The target is aspartate 1-decarboxylase: MTFEMLYSKIHRATVSDANLNYVGSITIDEDLMKAANLRVGQKVDIVNINNGERFQTYIIKGKAGSKDMCLNGAAARKVEIGDKIIVIAYATFSEAELENYKPTVVLVDDKNNIELITHELEGGKYV

The starting antibody Fv, with its heavy (H:) and light (L:) chains each numbered sequentially: VH: QVQLVQSGAEVKKPGASVKVSCKAFGYTFTDYNIHWVRQAPGQGLEWVGWIYLKQGFTNYAQKFQGRVTMTRDTSISTAYMELSRLRSDDTAVYYCARGDEDHRPLDIWGQGTMVTVSS VL: DIQMTQSPSSVSASVGDRVTIACRASESIRDYLNWYQQRPGKAPQLLIYAASNLHSGVPSRFSGSGSGTDFTLTINSLQPEDFATYYCQQSTRTPYTFGGGTKLEIK

Here is the predicted structure of the unmutated complex.
Amino acid sequence: MTFEMLYSKIHRATVSDANLNYVGSITIDEDLMKAANLRVGQKVDIVNINNGERFQTYIIKGKAGSKDMCLNGAAARKVEIGDKIIVIAYATFSEAELENYKPTVVLVDDKNNIELITHELEGGKYV
Amino acid sequence: QVQLVQSGAEVKKPGASVKVSCKAFGYTFTDYNIHWVRQAPGQGLEWVGWIYLKQGFTNYAQKFQGRVTMTRDTSISTAYMELSRLRSDDTAVYYCARGDEDHRPLDIWGQGTMVTVSS
Amino acid sequence: DIQMTQSPSSVSASVGDRVTIACRASESIRDYLNWYQQRPGKAPQLLIYAASNLHSGVPSRFSGSGSGTDFTLTINSLQPEDFATYYCQQSTRTPYTFGGGTKLEIK
Repeated sequence: MTFEMLYSKIHRATVSDANLNYVGSITIDEDLMKAANLRVGQKVDIVNINNGERFQTYIIKGKAGSKDMCLNGAAARKVEIGDKIIVIAYATFSEAELENYKPTVVLVDDKNNIELITHELEGGKYV
Repeated sequence: QVQLVQSGAEVKKPGASVKVSCKAFGYTFTDYNIHWVRQAPGQGLEWVGWIYLKQGFTNYAQKFQGRVTMTRDTSISTAYMELSRLRSDDTAVYYCARGDEDHRPLDIWGQGTMVTVSS
Repeated sequence: DIQMTQSPSSVSASVGDRVTIACRASESIRDYLNWYQQRPGKAPQLLIYAASNLHSGVPSRFSGSGSGTDFTLTINSLQPEDFATYYCQQSTRTPYTFGGGTKLEIK
């Protein structure tokens, strides 16, 4: 039996740029990708806290240390620079894989610096 | 037994640097964070920063940004804090402490390292 | 930064007394408040996490309460070993600031 589970997320990141004339994707700082165990080409859900939009896109690698959180192509129409977003990855797990499974949650500040990396899920712990 | 053991006391002149070590025993080092907290003589506790031991990411209080560097050597379960351009008001006991992910309490503390900065 | 204000800054009490120490945050920290005890010449020790949860090995005469911005540490029936300095700390976002401390002294 398999379950679709939260794999990782980046919580309340700030959109740094939005480019309509670039390849459709989300560009994410490589350091943030590593902290959240995210890969180039990986499908993610994006939730925009400011406007309530929810959509899917894929990841392109941004320069390490850049703090990039850039929406490209059609995704750029769903955000404005400065909006707060949640980047969410789900994955499918077998029962055996779940025995030692812990998700990864990366909390960031208003400048997309890493505030906390945690592997615990409890309601109301993050704002 | 779970414990953090720090390096010995240091006496430094203004403008020098100091590097304090913090060695972990009795637990899986990289499953937790290390925080650094200081206490000037007769004063309260002041948070300096943390290091995420798995990947080496750091977060420093803005007051120390540009002067503090936190590193680790996972092969010997040891964290380090280096503070540069020392001033007399950096005189304090420096503690390392283990940070839990759940509500982030500091559940295990090192014994402290006295750093004295005097001309 | 989140400001943490403790009161009183010191308190004198006798063995067997009940003591209450207050801690106030400058903005809501929900239940992300930790309490530490520091005996003279020693490192701090965790007493209470998540506002009200006793750390392993802490005597039941210690209790914590509150949420949001206002928090209380209560010590029932003081013992000789309880005379120390007590600190609150918020852990919602960096820097993880401490209160100024409350020194508990023998009357």

All structures and binding outcomes here are computer predictions, not measurements.

The first variant combines H:F57N and L:R30L. H:Phe57 rests against the target's Asp31, Ala35, Ile114 and Ile117 (target residues carry no prefix), while L:Arg30 hydrogen-bonds to the backbone of Gly124 and Lys125. With the starting design as the baseline, the pair lowers predicted affinity. The variant cannot be placed confidently on the target. Losing either the ring or the hydrogen bonds could be responsible, and the start remains the working design.

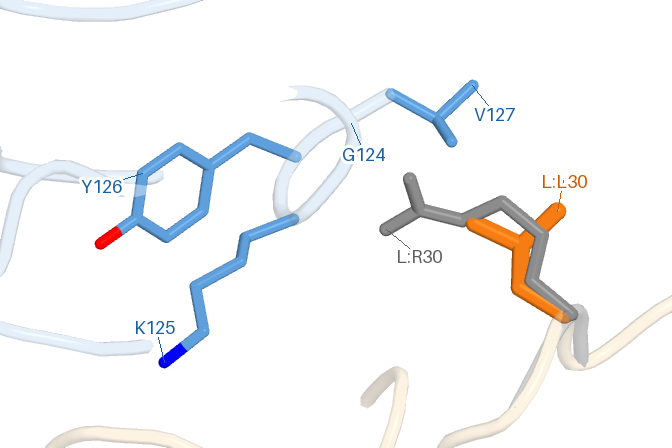
L:R30L laid onto the earlier pose, with the old side chain gray, the new one orange and target residues Gly124 to Val127 blue. In every panel, a dashed line is a polar contact in that particular model; a bond that most other predictions lack is treated as absent in the text.

Next come H:N33F and H:D102K. H:Asn33 has no steady contact, and H:Asp102 forms a salt bridge with Lys125 but sits near the like-charged Glu122. The predicted call: far better. H:Phe33 now leans on Leu116 and H:Lys102 on Glu120, although L:Arg30 loses its bond to Gly124. Covering a leucine and removing a negative charge near two glutamates may both help. Both changes enter the working design.

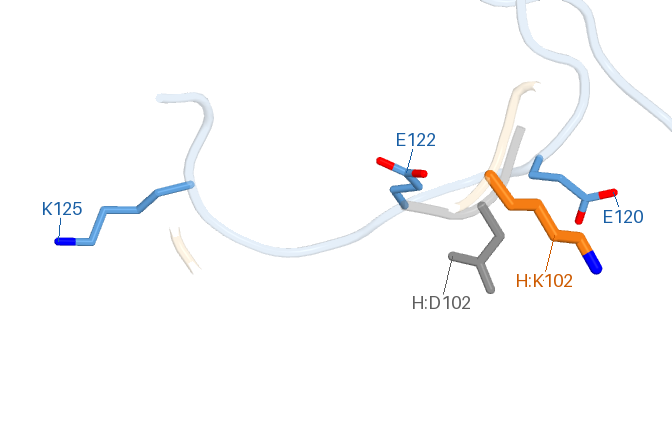
H:D102K with the target's Glu120, Glu122 and Lys125.

H:F33M and H:R104I replace the ring on Leu116 and an arginine that now forms a salt bridge with Glu122. The computed result is much weaker binding, with no reliable pose. Isoleucine cannot pair with a carboxylate, and flexible methionine may cover Leu116 less well than a ring. Neither change is kept.

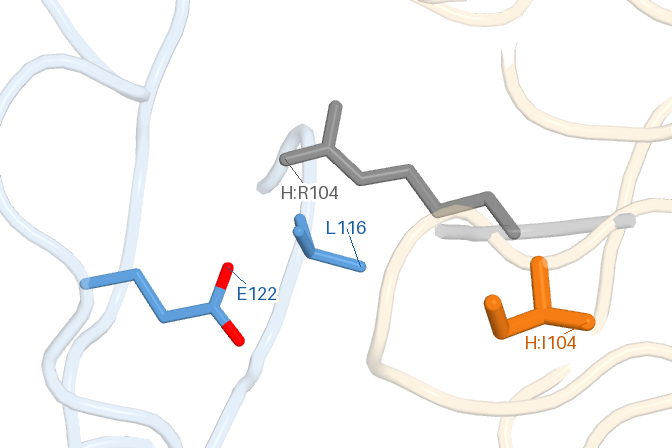
H:R104I with the target's Leu116 and Glu122.

H:E101D shortens a CDR-H3 side chain that lies against Thr118, close to the negative charge of Glu120. With this change, the complex is predicted to form more readily. H:Asp101 hydrogen-bonds to Thr118 through both its backbone and its side chain, and also bonds to the backbone of His119. Dropping one methylene apparently positions the acid for these bonds while easing repulsion from Glu120. H:Phe57 loses a contact with Lys34, but the change is carried forward.

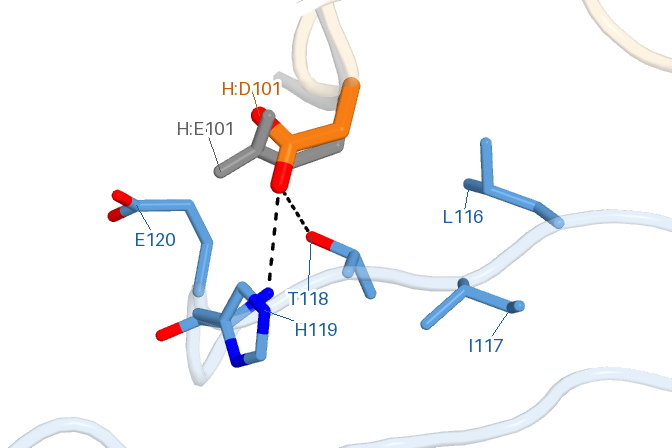
H:E101D with the target's Thr118, His119 and Glu120.

H:F33Y, H:F57I and H:D101E together alter the ring on Leu116, the ring on the patch around Ala35, and the acid bonded to Thr118. Relative to the working design, they lower predicted affinity. H:Tyr33 adds a hydrogen bond to the Ile117 backbone, and H:Tyr52 gains one to His119. However, H:Ile57 misses Asp31, and H:Glu101 loses the Thr118 bonds and again approaches Glu120. The losses seem to outweigh the gains, and all three changes are dropped.

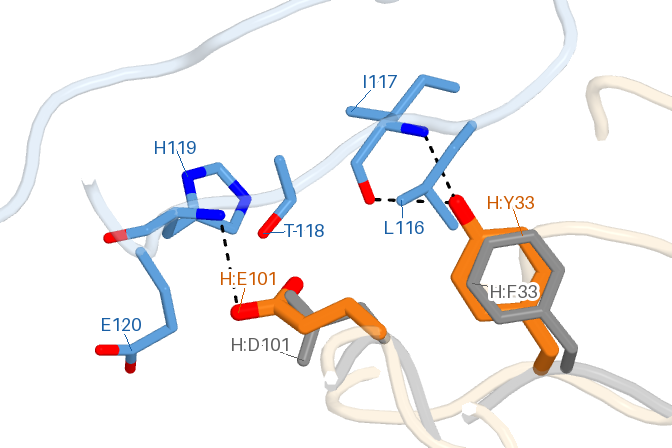
H:D101E and H:F33Y with target residues Leu116 to Glu120.

H:D101M changes the same acid, alongside L:S28G at a serine that only grazes Val127. The call from the prediction: worse. H:Met101 lies against Ile117, Thr118 and His119 without hydrogen-bonding to them, while L:Gly28 stays peripheral. Nonpolar contact is probably a poor substitute for the aspartate's bonds, though the glycine may contribute too. The working design stands.

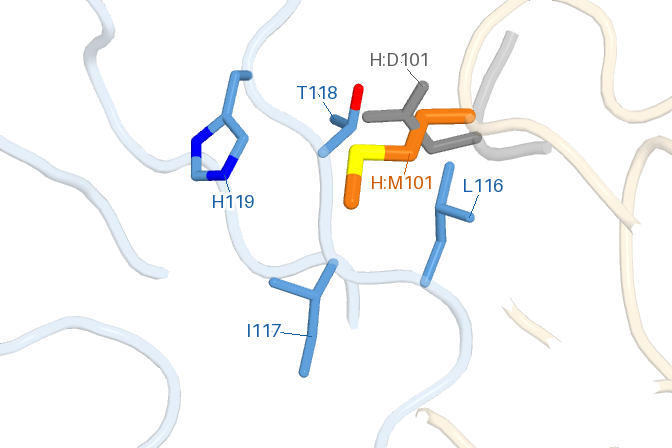
H:D101M with target residues Leu116 to His119.

Another variant pairs H:D101E with L:Y32S, changing the partner of Thr118 and a tyrosine that hydrogen-bonds to Glu122. Computed for this pair: much weaker binding. H:Glu101 again gives up the Thr118 bonds, L:Ser32 finds no lasting contact, and L:Arg30 lets go of the Lys125 backbone and Val127. A new salt bridge from L:Asp31 to Lys125 apparently cannot offset disruption on both chains, so the variant is set aside.

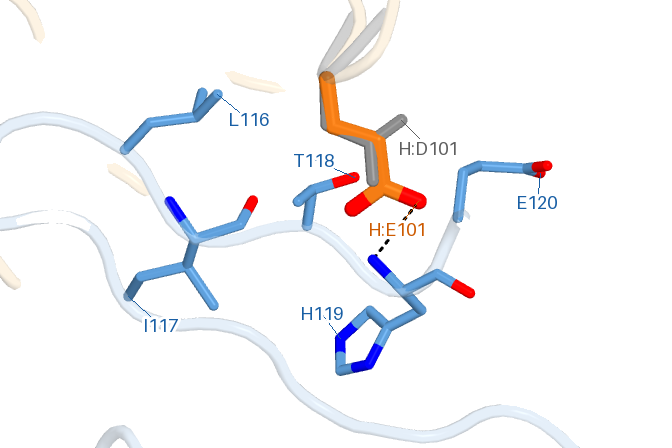
H:D101E with the target's Thr118, His119 and Glu120.

H:N59L replaces a CDR-H2 asparagine that hydrogen-bonds to the backbone of Ile114. Upon this change, the modelled complex forms far less readily. H:Leu59 touches Glu115 but cannot make that bond, and H:Trp50 loses its hold on Ile114 and Glu115. This suggests that the site needs a hydrogen-bond donor and is poorly served by a greasy group against the acid. The asparagine stays.

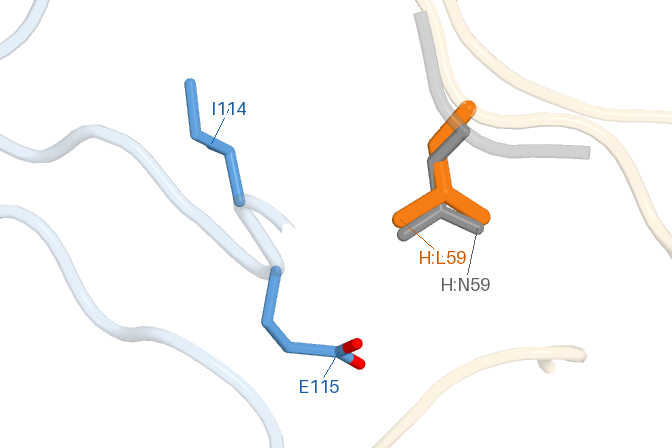
H:N59L with the target's Ile114 and Glu115.

H:F57W, L:R30Q and L:R93K come as a set. H:Phe57 covers the patch around Ala35, L:Arg30 touches Val127 and bonds to the Lys125 backbone, and L:Arg93 just brushes Glu115 and Val127. Against the working design, the set sharply lowers predicted affinity and is discarded. Tryptophan may be too bulky for the patch, but without a trustworthy pose that remains a guess.

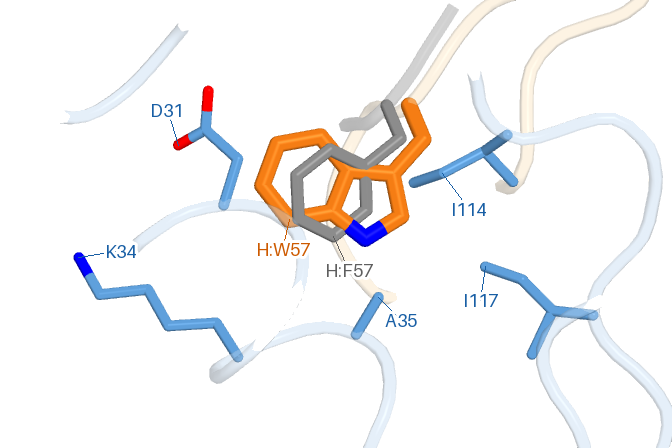
H:F57W with the target's Asp31, Lys34, Ala35, Ile114 and Ile117.

H:N59P and L:Y96W change the asparagine bonded to Ile114 and a tyrosine that hardly reaches Glu115. The predicted verdict: far worse. No confident arrangement of the complex emerges. Proline cannot donate a hydrogen bond and may distort the backbone, while tryptophan could crowd its neighbors. Neither is adopted.

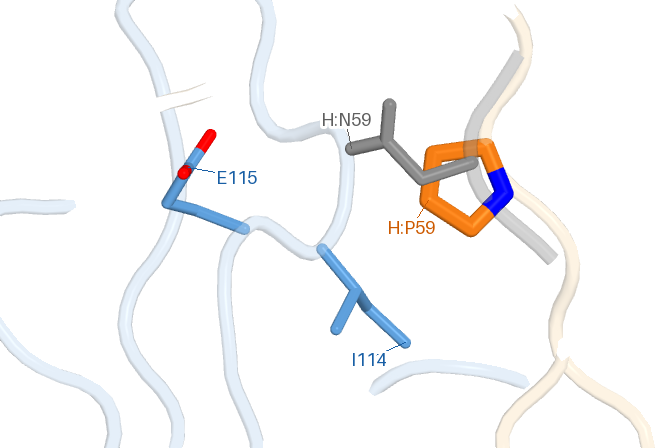
H:N59P laid onto the earlier pose, with the target's Ile114 and Glu115.

H:D101E and H:K102R preserve the charges of the aspartate on Thr118 and the lysine on Glu120. Binding is computed to be much weaker. H:Arg102 still touches Glu120, but H:Glu101 sits against that same acid and loses the bonds to Thr118 and His119. Geometry seems to matter as well as charge, although the arginine's share cannot be separated out. The working design is unchanged.

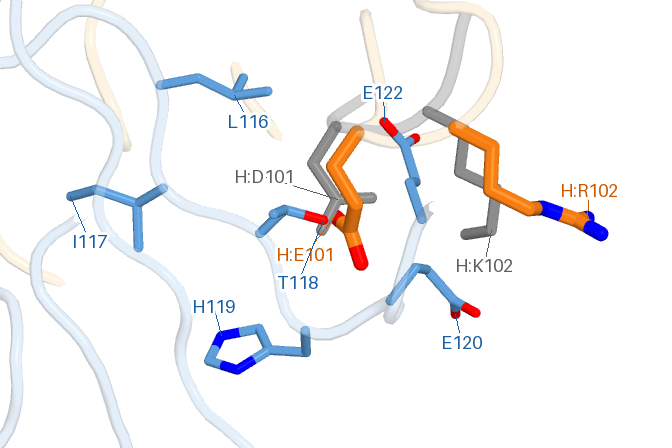
H:D101E and H:K102R with the target's Thr118, His119, Glu120 and Glu122.

H:N59R, H:G99F and L:S91A replace the asparagine bonded to Ile114 and two small residues with no stable target contact. With these changes, the complex is expected to form more readily. H:Arg59 keeps the backbone bond and adds salt bridges to Asp109 and Glu115. H:Phe99 settles on Leu116 and H:Phe33 reaches Ile117, while L:Ala91 still makes no steady contact. The added charge pairing and packing plausibly outweigh losses that include the backbone bond from H:Asp101 to Thr118. No single change can take the credit, and all three join the working design.

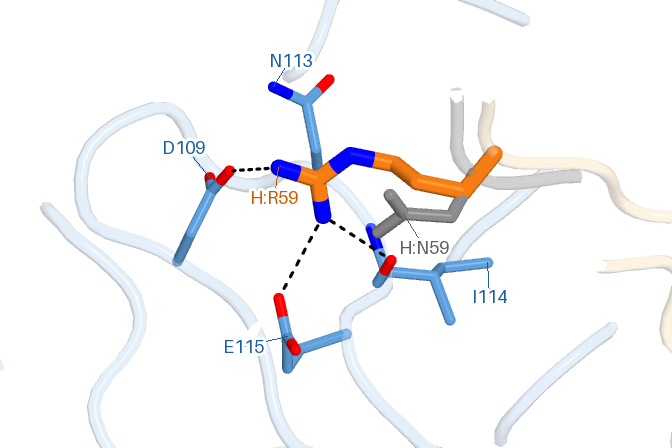
H:N59R with the target's Asp109, Asn113, Ile114 and Glu115.

H:W50R and H:K102N swap out the tryptophan lying on Ile114 and Glu115 and the lysine against Glu120. Compared with the working design, they greatly lower predicted affinity. There is no dependable pose to inspect, but losing a broad aromatic surface, or a positive charge beside an acid, could explain the drop. Both changes are left behind.

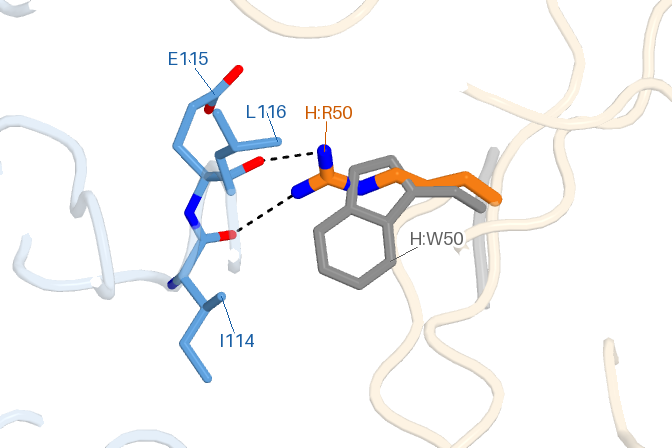
H:W50R with the target's Ile114, Glu115 and Leu116.

L:T92M changes a CDR-L3 threonine that only skims Glu115. The computed call: about the same. L:Met92 is just as marginal, which may explain the tolerance, although L:Arg30 loses its bond to the Lys125 backbone. The working design keeps threonine.

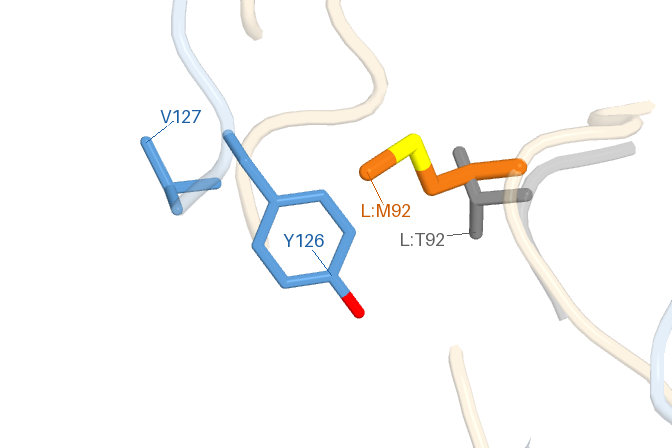
L:T92M with the target's Tyr126 and Val127.

The best design carries H:N33F, H:N59R, H:G99F, H:E101D, H:D102K and L:S91A. It has a confidently modelled interface and is predicted to bind far better than the start.

Its sequence: VH: QVQLVQSGAEVKKPGASVKVSCKAFGYTFTDYFIHWVRQAPGQGLEWVGWIYLKQGFTRYAQKFQGRVTMTRDTSISTAYMELSRLRSDDTAVYYCARFDDKHRPLDIWGQGTMVTVSS VL: DIQMTQSPSSVSASVGDRVTIACRASESIRDYLNWYQQRPGKAPQLLIYAASNLHSGVPSRFSGSGSGTDFTLTINSLQPEDFATYYCQQATRTPYTFGGGTKLEIK

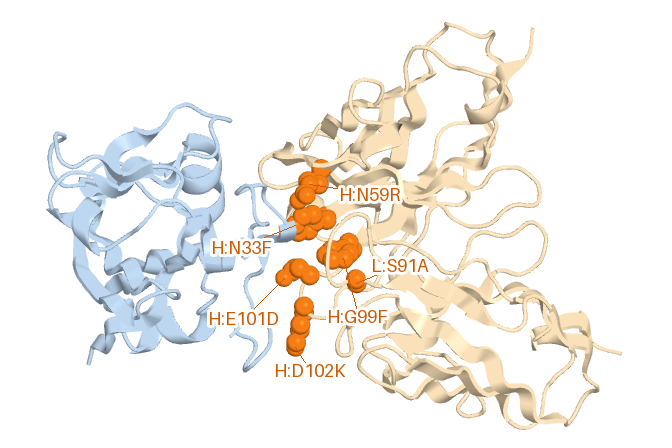
The final complex, with the target pale blue, the binder pale orange and side chains that differ from the start as orange spheres.

Against this target, the predictions favor aromatic cover for the stretch from Ile114 to Ile117. H:Trp50, H:Tyr52 and H:Phe57 lie on the isoleucines, and H:Phe33 and H:Phe99 on Leu116. The surrounding acids appear to suit positive partners, with H:Arg59 at Asp109 and Glu115 and H:Lys102 at Glu120. On the light chain, L:Thr94, L:Tyr32 and L:Arg30 supply hydrogen bonds to Glu115, Glu122 and the Lys125 backbone, respectively.

The clearest predicted preferences come from changes made alone: a short aspartate at H:101 that bonds to Thr118, and a side chain at H:59 that can donate a hydrogen bond to the Ile114 backbone. The predictions argue against glutamate at the first position and leucine at the second. Less directly, since those changes came in groups, they also argue against replacing the interface's aromatic rings or giving up H:Arg104 and L:Arg30.